# Fitting an antibody to a DUF222 domain-containing protein

How can an antibody cover a surface where acids, bases and greasy side chains lie close together? Nonpolar groups gain from being buried, whereas charges give up water at a cost and need a partner in return. A helical site on a DUF222 domain-containing protein from *Prauserella shujinwangii* posed this problem.

Target: MTEGSGDAELLTSILEHHLAIRRLEDLRLALIAEIDREGVARQAGYPGTVELVMDLLLLDRRQARRVVAEARDRAPLGAEHRGTSGRDP

Starting antibody Fv: VH: EVQLVESGGGLVQPGGSLRLSCATSGFIFSIGHMSWVRQPPGKALEWLGFIENSAPGETTEYSASVKGRFSISRDNSQSILYLQMNTLRAEDSATYYCARGGFGRGNLLYWGQGTSVTVSS VL: DIVMTQSPSSLAVSAGEKVTMSCKSSQSLYSYNDDGNLLAWYQQKPGQSPKLLIYWASTRFSGVPDRFTGSGSGTDFTLTINGVQAEDLAVYYCKQSKKLLTFGGGTKLELK

Predicted complex (target, then binder):
């Protein structure tokens, strides 16, 4: 079982880098969800969050739509409702 | 208020060099891309190249007419775009504009007023 | 490289008339990734720098009056000005951005 020790370290390193990338992507999605919720794109003169994200991340339109949709799907409903749940119409 | 102001134009001899600057304000300079476009007197617009803020680093692309002679760079801390023009020729005489790109690589949303370059022997 | 051809090179109309101008590309400008055609229209008034009018073939940029309409797809595109006004005196350029960027030769609009 000693042969493959270098191979196991390579596989472990690949996994560690993969997990780190995912963590950074999750943080970025959380930030995108925050700017979407706060209307940052309109404040900056953009029509919407998708157009801002296209420029911010140098993404094409379909990629930006997917990233923004994923950010919205992962946003906690309580986060959106925190701003409104303390009030009754 | 978005502002782009070109400077550094003037008269230069063939074979010479010139560096143009584009001072910017009113937008986040480090997001998206910037382009240089020129227009010879009485002629159509000609795109020269762009620089984009992408990893790993600042990617540039140039039109065939200037590739190898012109170089685009930027200073994000000062919000300044540069065009270095080398080996200038008479046909490089034009008004030079900088432009802010957005909503993808090819939309030129905001333009400066232009600076004039004359290459004359 | 993609060649952009505009026609007519110039035209003269009276205020209030409808104007159309053509832009043709040597290759399709459709982009699946951008879900649209990578064609923009610019206006350059005398003595001024260009201004963006239309992007993605038919989307008006902020502040552009709705009398300006972009249409077309693939290789054939049209800019329409419905009810030309005196301030519309300009040269109009189309530009592709599918392979780098290339402007057309322009269409000069004059008022009679």
């Amino acid at each position: 079982m000693t042969e493959g020790s270098g191979d196991a370290e390579l596989l472990t390193s690949i996994l560690e880098h993969h997990l780190a990338i995912r963590r950074l992507e999750d943080l970025r999605l959380a930030l995108i969800a925050e700017i979407d919720r706060e209307g940052v794109a309109r404040q900056a003169g953009y029509p919407g969050t998708v157009e801002l994200v296209m420029d911010l991340l140098l993404l094409d339109r379909r990629q930006a739509r997917r990233v923004v949709a994923e950010a919205r799907d992962r946003a906690p409903l309580g986060a959106e409702h925190r701003g409104t749940s303390g009030r009754d119409p | 208020e978005v502002q782009l102001v070109e400077s550094g134009g003037g008269l230069v001899q063939p074979g010479g060099s010139l560096r143009l600057s584009c001072a910017t304000s009113g937008f986040i300079f480090s997001i998206g891309h910037m382009s240089w476009v020129r227009q010879p007197p009485g002629k159509a617009l000609e795109w020269l190249g762009f620089i984009e803020n992408s990893a790993p680093g600042e990617t540039t692309e140039y039109s065939a007419s200037v590739k190898g002679r012109f170089s685009i760079s930027r200073d994000n801390s000062q919000s300044i775009l540069y065009l270095q023009m080398n080996t200038l020729r008479a046909e490089d005489s034009a008004t030079y504009y900088c432009a802010r790109g957005g909503f993808g690589r090819g939309n030129l949303l905001y333009w400066g007023q232009g600076t004039s370059v004359t290459v004359s022997s | 490289d993609i060649v952009m051809t505009q026609s007519p090179s110039s035209l003269a109309v009276s205020a209030g008339e409808k104007v159309t101008m053509s832009c043709k590309s040597s290759q399709s400008l459709y982009s699946y990734n951008d879900d649209g055609n990578l064609l923009a229209w610019y206006q350059q008034k005398p003595g001024q720098s260009p201004k963006l009018l239309i992007y993605w073939a038919s989307t008006r940029f902020s502040g552009v009056p709705d009398r300006f309409t972009g249409s077309g797809s693939g290789t054939d595109f049209t800019l329409t000005i419905n009810g030309v006004q005196a301030e519309d005196l300009a040269v109009y350029y189309c530009k592709q951005s599918k392979k780098l960027l290339t402007f057309g030769g322009g269409t000069k609009l004059e008022l009679k």

All structures and binding effects here were inferred by computation, and none was observed experimentally. Antibody residues carry H: or L: for the heavy or light chain, and target residues have no prefix. Numbering is sequential along each chain.

The site ran from a loop bearing G45, Y46 and P47, through a helix with E51, M54, D55, L56 and L57, past L58 and D60, to the helical arginines R61, R62 and R65. At the start, CDR-H3 faced Y46, P47, E51 and D55, while CDR-L1 faced the arginines. Each design was made from the best so far, called the parent, and compared with it.

## Design 1: H:G102->W + L:N33->F

Following H:G102->W + L:N33->F, the antibody was predicted to bind about as tightly as the parent, which was kept. In CDR-H3, a glycine that grazed D55 became an indole lying against Y46 and P47. In CDR-L1, phenylalanine preserved asparagine's contact with D60 and backbone hydrogen bond to R62, adding another to R61. The extra contacts brought no evident benefit.

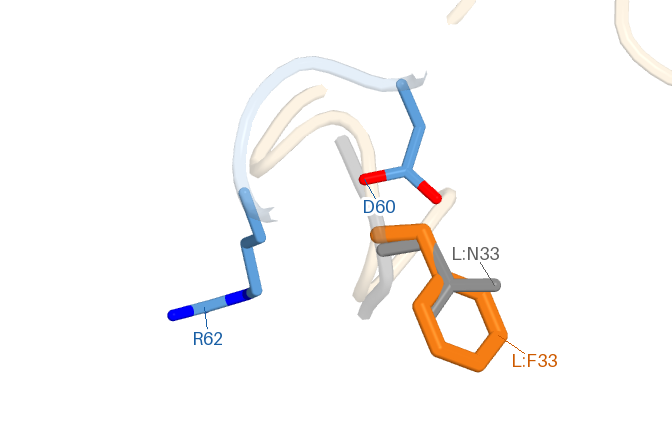
L:N33->F beside D60 and R62, with the old side chain gray, the new one orange and target residues blue. Each close-up shows one of several predicted models, with close polar atoms joined by dashes; the text counts only contacts that most of the models share.

## Design 2: H:I31->H + L:Y32->Q + L:D35->Y

In our computational screen, H:I31->H + L:Y32->Q + L:D35->Y was predicted to weaken binding greatly and was discarded. H:I31 in CDR-H1 had rested against D55 and L56, L:Y32 against R62, and L:D35 had formed salt bridges with R62 and R65. The variant could not be placed reliably on the target. Losing that charge pairing was a plausible cause, though no swap was isolated.

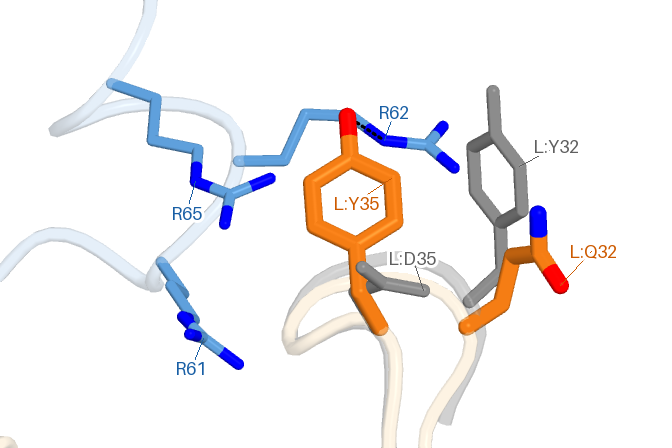
L:D35->Y and L:Y32->Q with R61, R62 and R65.

## Design 3: H:P56->G + H:R105->G

H:P56->G + H:R105->G appeared to boost predicted binding, and this design became the parent. Neither the CDR-H2 proline nor the CDR-H3 arginine had held a lasting contact, and the glycines only brushed L58 and D55, respectively. Nearby, H:H33 and the H:G104 backbone gained hydrogen bonds to D55, while H:I31 left L56. Glycine's small size and flexibility may have let the loops settle closer.

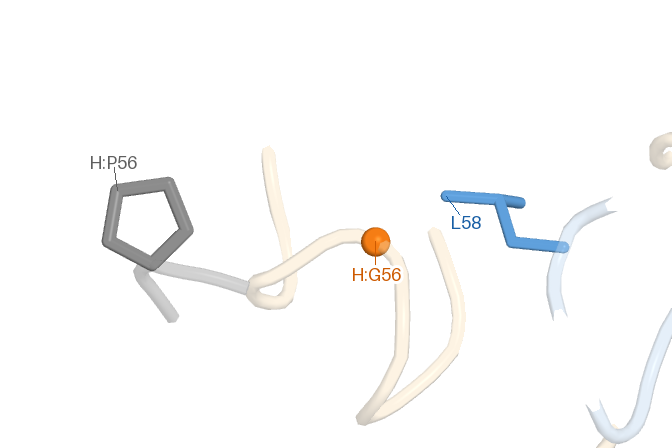
H:P56->G near L58, with the old binder laid onto the new pose.

## Design 4: H:G102->W + L:Y32->E

After H:G102->W + L:Y32->E, the antibody was expected to bind less tightly, so the parent stayed. The indole reached Y46, P47 and E51, but H:F103 lost Y46 and H:H33 lost its hydrogen bond to D55. Glutamate kept the backbone bond to R62 without tyrosine's packing. The tryptophan may have displaced a neighbour's contact in making its own.

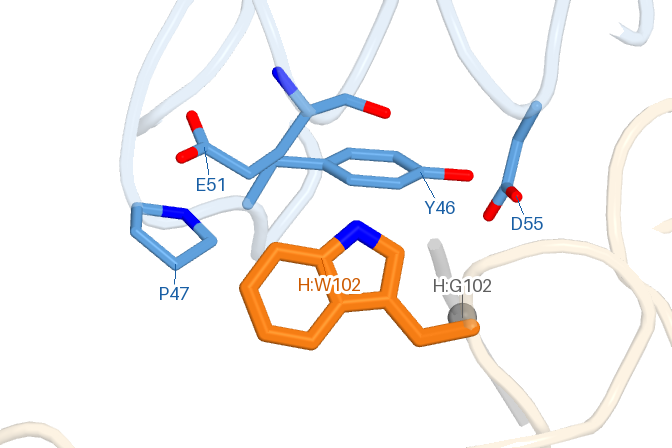
H:G102->W with Y46, P47, E51 and D55.

## Design 5: L:G36->A + L:K99->S

The screen predicted essentially unchanged binding for L:G36->A + L:K99->S, and neither swap was kept. Both original residues lay clear of the target. The CDR-L1 alanine just reached R61, and the CDR-L3 serine remained out of contact, so little changed at the interface.

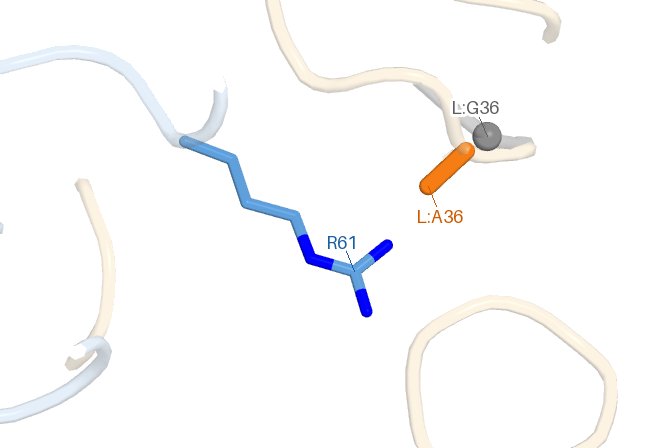
L:G36->A near R61.

## Design 6: H:F27->K + L:Y30->D + L:Y55->D

In the models, H:F27->K + L:Y30->D + L:Y55->D appeared to compromise binding severely and was dropped. The rings had made only glancing contacts: H:F27 with A44, L:Y30 with R62, and framework residue L:Y55 with P47 and E51. No dependable pose emerged. An aspartate near E51 could have been repelled, or the lost rings may have supported the antibody's own loops.

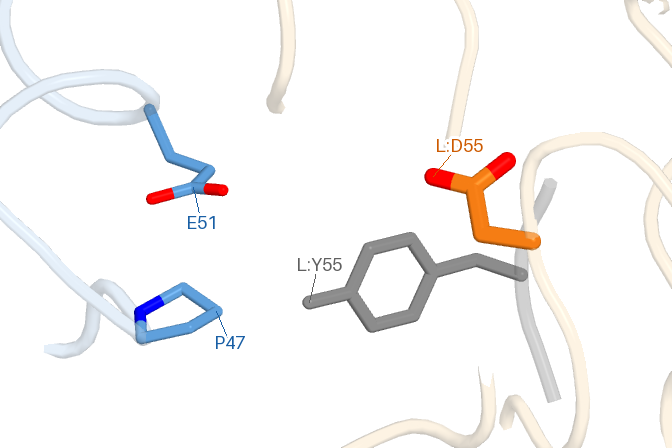
L:Y55->D with P47 and E51.

## Design 7: H:R100->H + L:Y30->W + L:Y32->F

With H:R100->H + L:Y30->W + L:Y32->F, predicted binding was about level with the parent, which remained. Histidine in CDR-H3 still lay against Y46 but lacked arginine's hydrogen bond to it. The tryptophan lost tyrosine's faint touch on R62. Phenylalanine reproduced the packing and backbone bond of L:Y32 with R62, suggesting that the hydroxyl was dispensable.

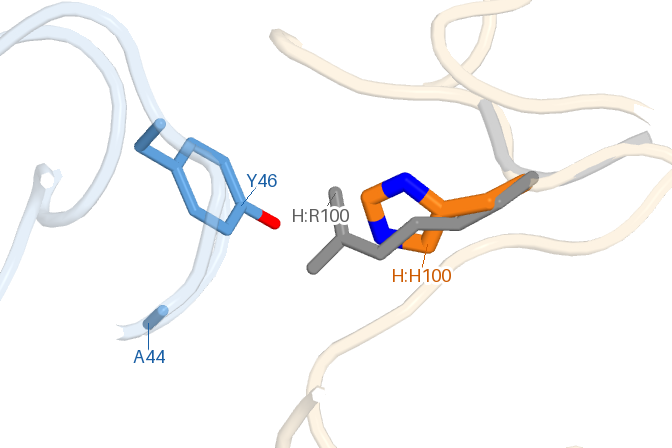
H:R100->H with A44 and Y46.

## Design 8: L:Y32->D + L:D34->Y

Our screen predicted that L:Y32->D + L:D34->Y would weaken binding, and the pair was set aside. The new aspartate traded ring packing for a salt bridge with R62. The new tyrosine spread over M54, D60 and R61 but gave up the original aspartate's hydrogen bond to the R61 backbone. H:H33 also lost its bond to D55. Exposed salt bridges compete with water, which may explain why this one did not compensate.

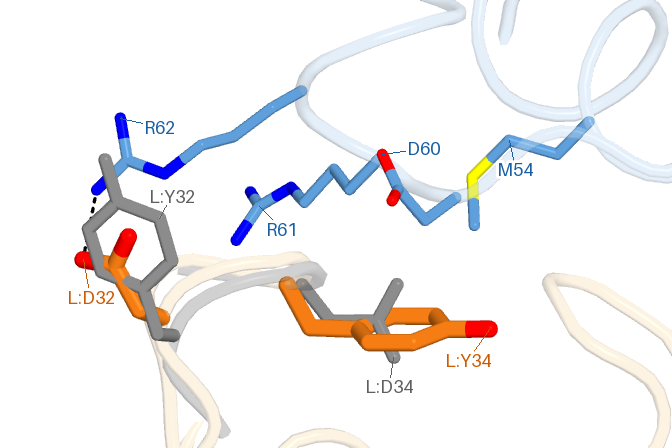
L:D34->Y and L:Y32->D with M54, D60, R61 and R62.

## Design 9: H:S54->K + H:A55->L + H:L109->A

H:S54->K + H:A55->L + H:L109->A appeared to strengthen modelled binding, and this design became the parent. In CDR-H2, alanine had only skimmed D55, L56 and L58, whereas leucine nestled against L57 and L58, a good hydrophobic match. The lysine, like the serine before it, made no lasting contact.

Shortening H:L109 in CDR-H3 removed a light touch on G45. H:R100 moved its hydrogen bonding from Y46 to the G45 backbone, and L:Y55 settled against P47 and hydrogen-bonded to E51. H:H33 and H:G104 lost their bonds to D55. Both the leucine contact and this rearrangement could have contributed.

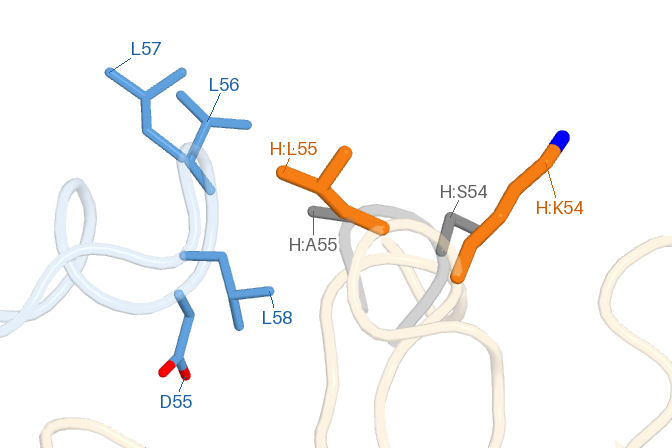
H:A55->L and H:S54->K with D55, L56, L57 and L58.

## Design 10: H:G26->L + L:D34->E + L:W56->N

Following H:G26->L + L:D34->E + L:W56->N, the antibody was expected to bind much like the parent, which was retained. Position H:26 stayed off the target. The longer glutamate lost aspartate's hydrogen bonds to R61, and the CDR-L2 asparagine only grazed R61 where tryptophan had covered E51, M54 and R61. H:F27 gained contact with A44, and L:N33 a backbone bond to R61, but the contacts did not readily explain why the losses cost so little.

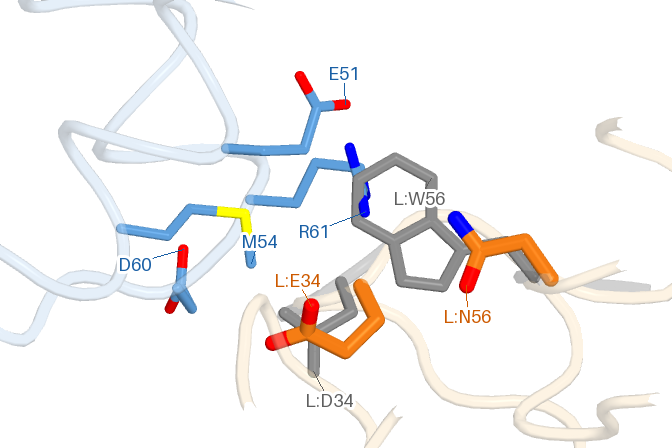
L:D34->E and L:W56->N with E51, M54, D60 and R61.

## Design 11: H:G102->H + L:Y32->Q

In the screen, H:G102->H + L:Y32->Q was predicted to weaken binding and was not kept. Histidine reached Y46, while glutamine retained the backbone bond to R62 but lost the packing. H:R100 lost its bonds to the A44 and G45 backbone, L:Y55 lost its bond to E51, and L:D34 came close to the like-charged D60. As in design 4, bulk at H:102 coincided with disturbed neighbours, although design 1 had tolerated it.

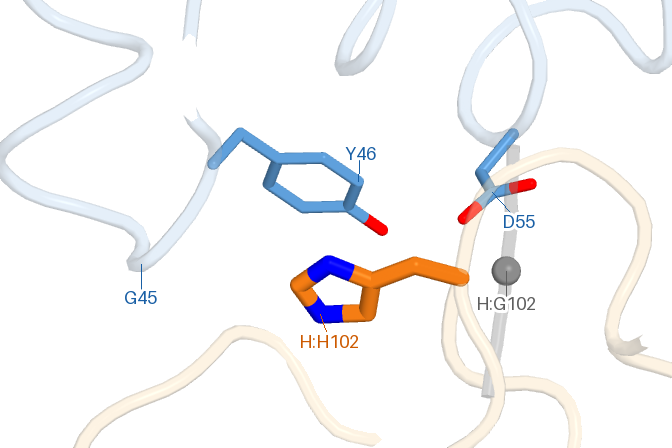
H:G102->H with G45, Y46 and D55.

## Design 12: H:R100->F + L:Y32->E

H:R100->F + L:Y32->E appeared neutral for predicted binding, leaving the parent in place. Phenylalanine kept contact with Y46 but could not replace arginine's hydrogen bonds to A44 and G45. Glutamate exchanged packing for a salt bridge with R62, and H:G104 regained its backbone bond to D55. Together with design 7, this suggested that a ring could serve at H:100 and that L:32 did not strictly require one.

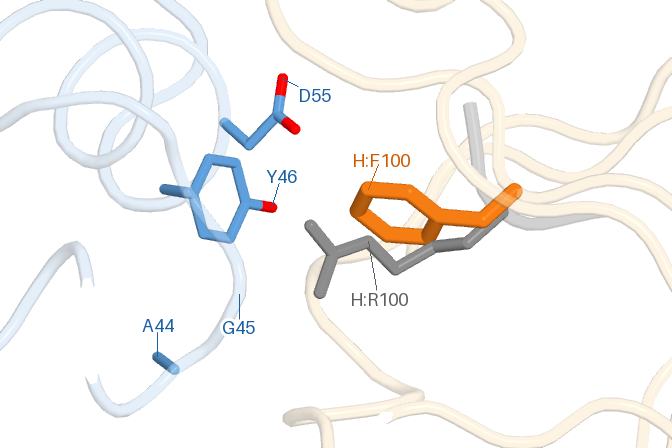
H:R100->F with A44, G45, Y46 and D55.

## Design 13: L:N33->D + L:Y55->R

After L:N33->D + L:Y55->R, the antibody was predicted to bind far less tightly, and the parent stood. Aspartate kept asparagine's contacts but put a negative charge beside D60. Arginine stayed against P47 and replaced tyrosine's hydrogen bond to E51 with a salt bridge, while H:F103 lost M54. Repulsion from D60, loss of the ring, or both could have been responsible.

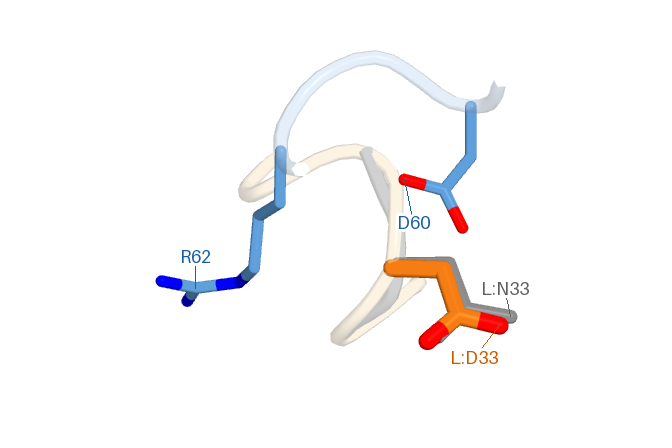
L:N33->D with D60 and R62.

## Design 14: H:H33->Y + H:F103->L

Our screen predicted much weaker binding for H:H33->Y + H:F103->L, which was discarded. Position H:33 touched the target only lightly with either residue. H:F103, however, had spanned Y46, P47, E51 and M54, with its backbone bonded to D55, and leucine retained only P47. L:Y55 also came away from P47 and E51. A broad, flat ring seemed to suit this patch better than a branched chain.

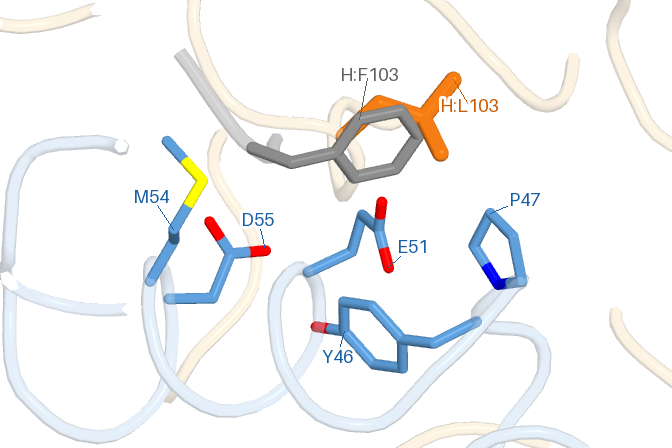
H:F103->L with Y46, P47, E51, M54 and D55.

## Design 15: L:Y32->W + L:D35->N + L:Y55->R

In the models, L:Y32->W + L:D35->N + L:Y55->R appeared to compromise binding heavily and was dropped. Tryptophan preserved tyrosine's contacts with R62. Asparagine, similar in shape to aspartate but uncharged, lost the salt bridges to R62 and R65 and the backbone bond to R61. Arginine paired with E51 but left P47, and H:F103 again lost M54. Either of the latter swaps could account for the decline.

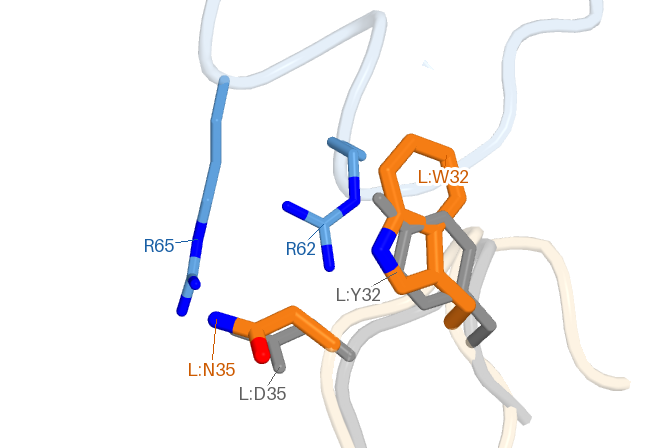
L:D35->N and L:Y32->W with R62 and R65.

## Design 16: H:L55->M + L:S62->F

With H:L55->M + L:S62->F, computed binding roughly matched the parent, which was kept. Methionine held L58 but lost L57. In CDR-L2, a serine that brushed P47 became a ring lying against P47 and R42, while L:Y55 lost its packing with E51. These gains and losses may have cancelled.

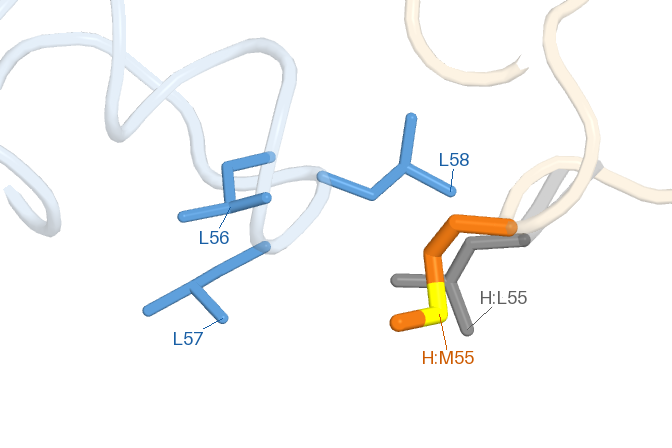
H:L55->M with L56, L57 and L58.

## Design 17: H:F103->I + L:Y32->R + L:Y55->F

The screen predicted that H:F103->I + L:Y32->R + L:Y55->F would weaken binding sharply, so the parent remained. Isoleucine held none of the contacts of H:F103. Arginine kept the backbone bond to R62 but lost the packing and brought a positive charge toward it. Phenylalanine at L:55 stayed on P47 but, lacking a hydroxyl, could not bond to E51. Each swap thus removed an interaction.

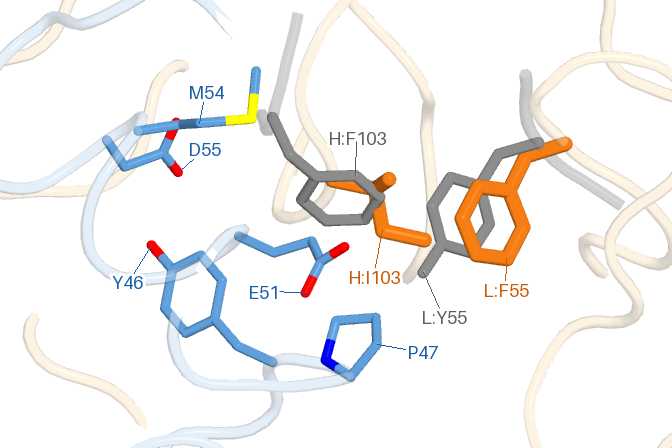
H:F103->I and L:Y55->F with Y46, P47, E51, M54 and D55.

## The resulting antibody

Design 9 was the best overall, carrying H:S54->K + H:A55->L + H:P56->G + H:R105->G + H:L109->A. Its predicted binding was far better than that of the starting antibody, with moderate confidence in the modelled interface.

Final sequence: VH: EVQLVESGGGLVQPGGSLRLSCATSGFIFSIGHMSWVRQPPGKALEWLGFIENKLGGETTEYSASVKGRFSISRDNSQSILYLQMNTLRAEDSATYYCARGGFGGGNLAYWGQGTSVTVSS VL: DIVMTQSPSSLAVSAGEKVTMSCKSSQSLYSYNDDGNLLAWYQQKPGQSPKLLIYWASTRFSGVPDRFTGSGSGTDFTLTINGVQAEDLAVYYCKQSKKLLTFGGGTKLELK

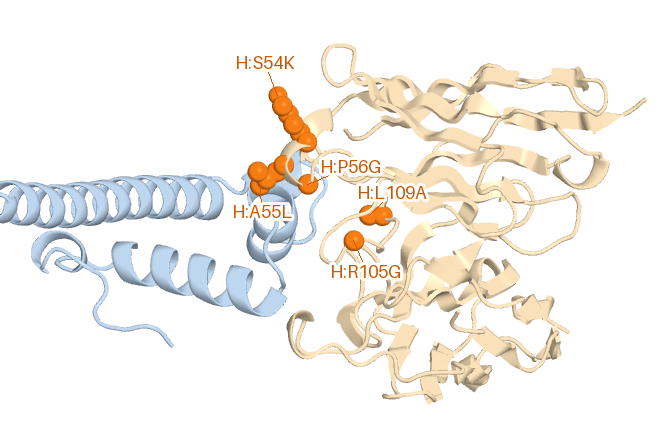
The whole final complex, with the target pale blue, the binder pale orange and side chains that differ from the start as orange spheres.

## What this target wants from a binder

The predictions favored an aromatic ring at H:103 across Y46, P47, E51 and M54, a tyrosine at L:55 to cover P47 and hydrogen-bond to E51, and an aspartate at L:35 to pair with R62 and R65. Every design that altered one of these had much weaker predicted binding, although each also carried other swaps.

Around this core, the models favored a hydrophobic side chain at H:55 against L57 and L58, with glycines at H:56 and H:105 and alanine at H:109. CDR-L1 held R61 and R62 partly through its backbone. Tyrosine or phenylalanine suited L:32, and arginine or a ring at H:100 could cover Y46.

The predictions argued against an acid at L:33 beside D60, a charged residue at L:55, and a branched aliphatic side chain at H:103. Added bulk at H:102 never came with a predicted gain, nor did trading a ring for a salt bridge.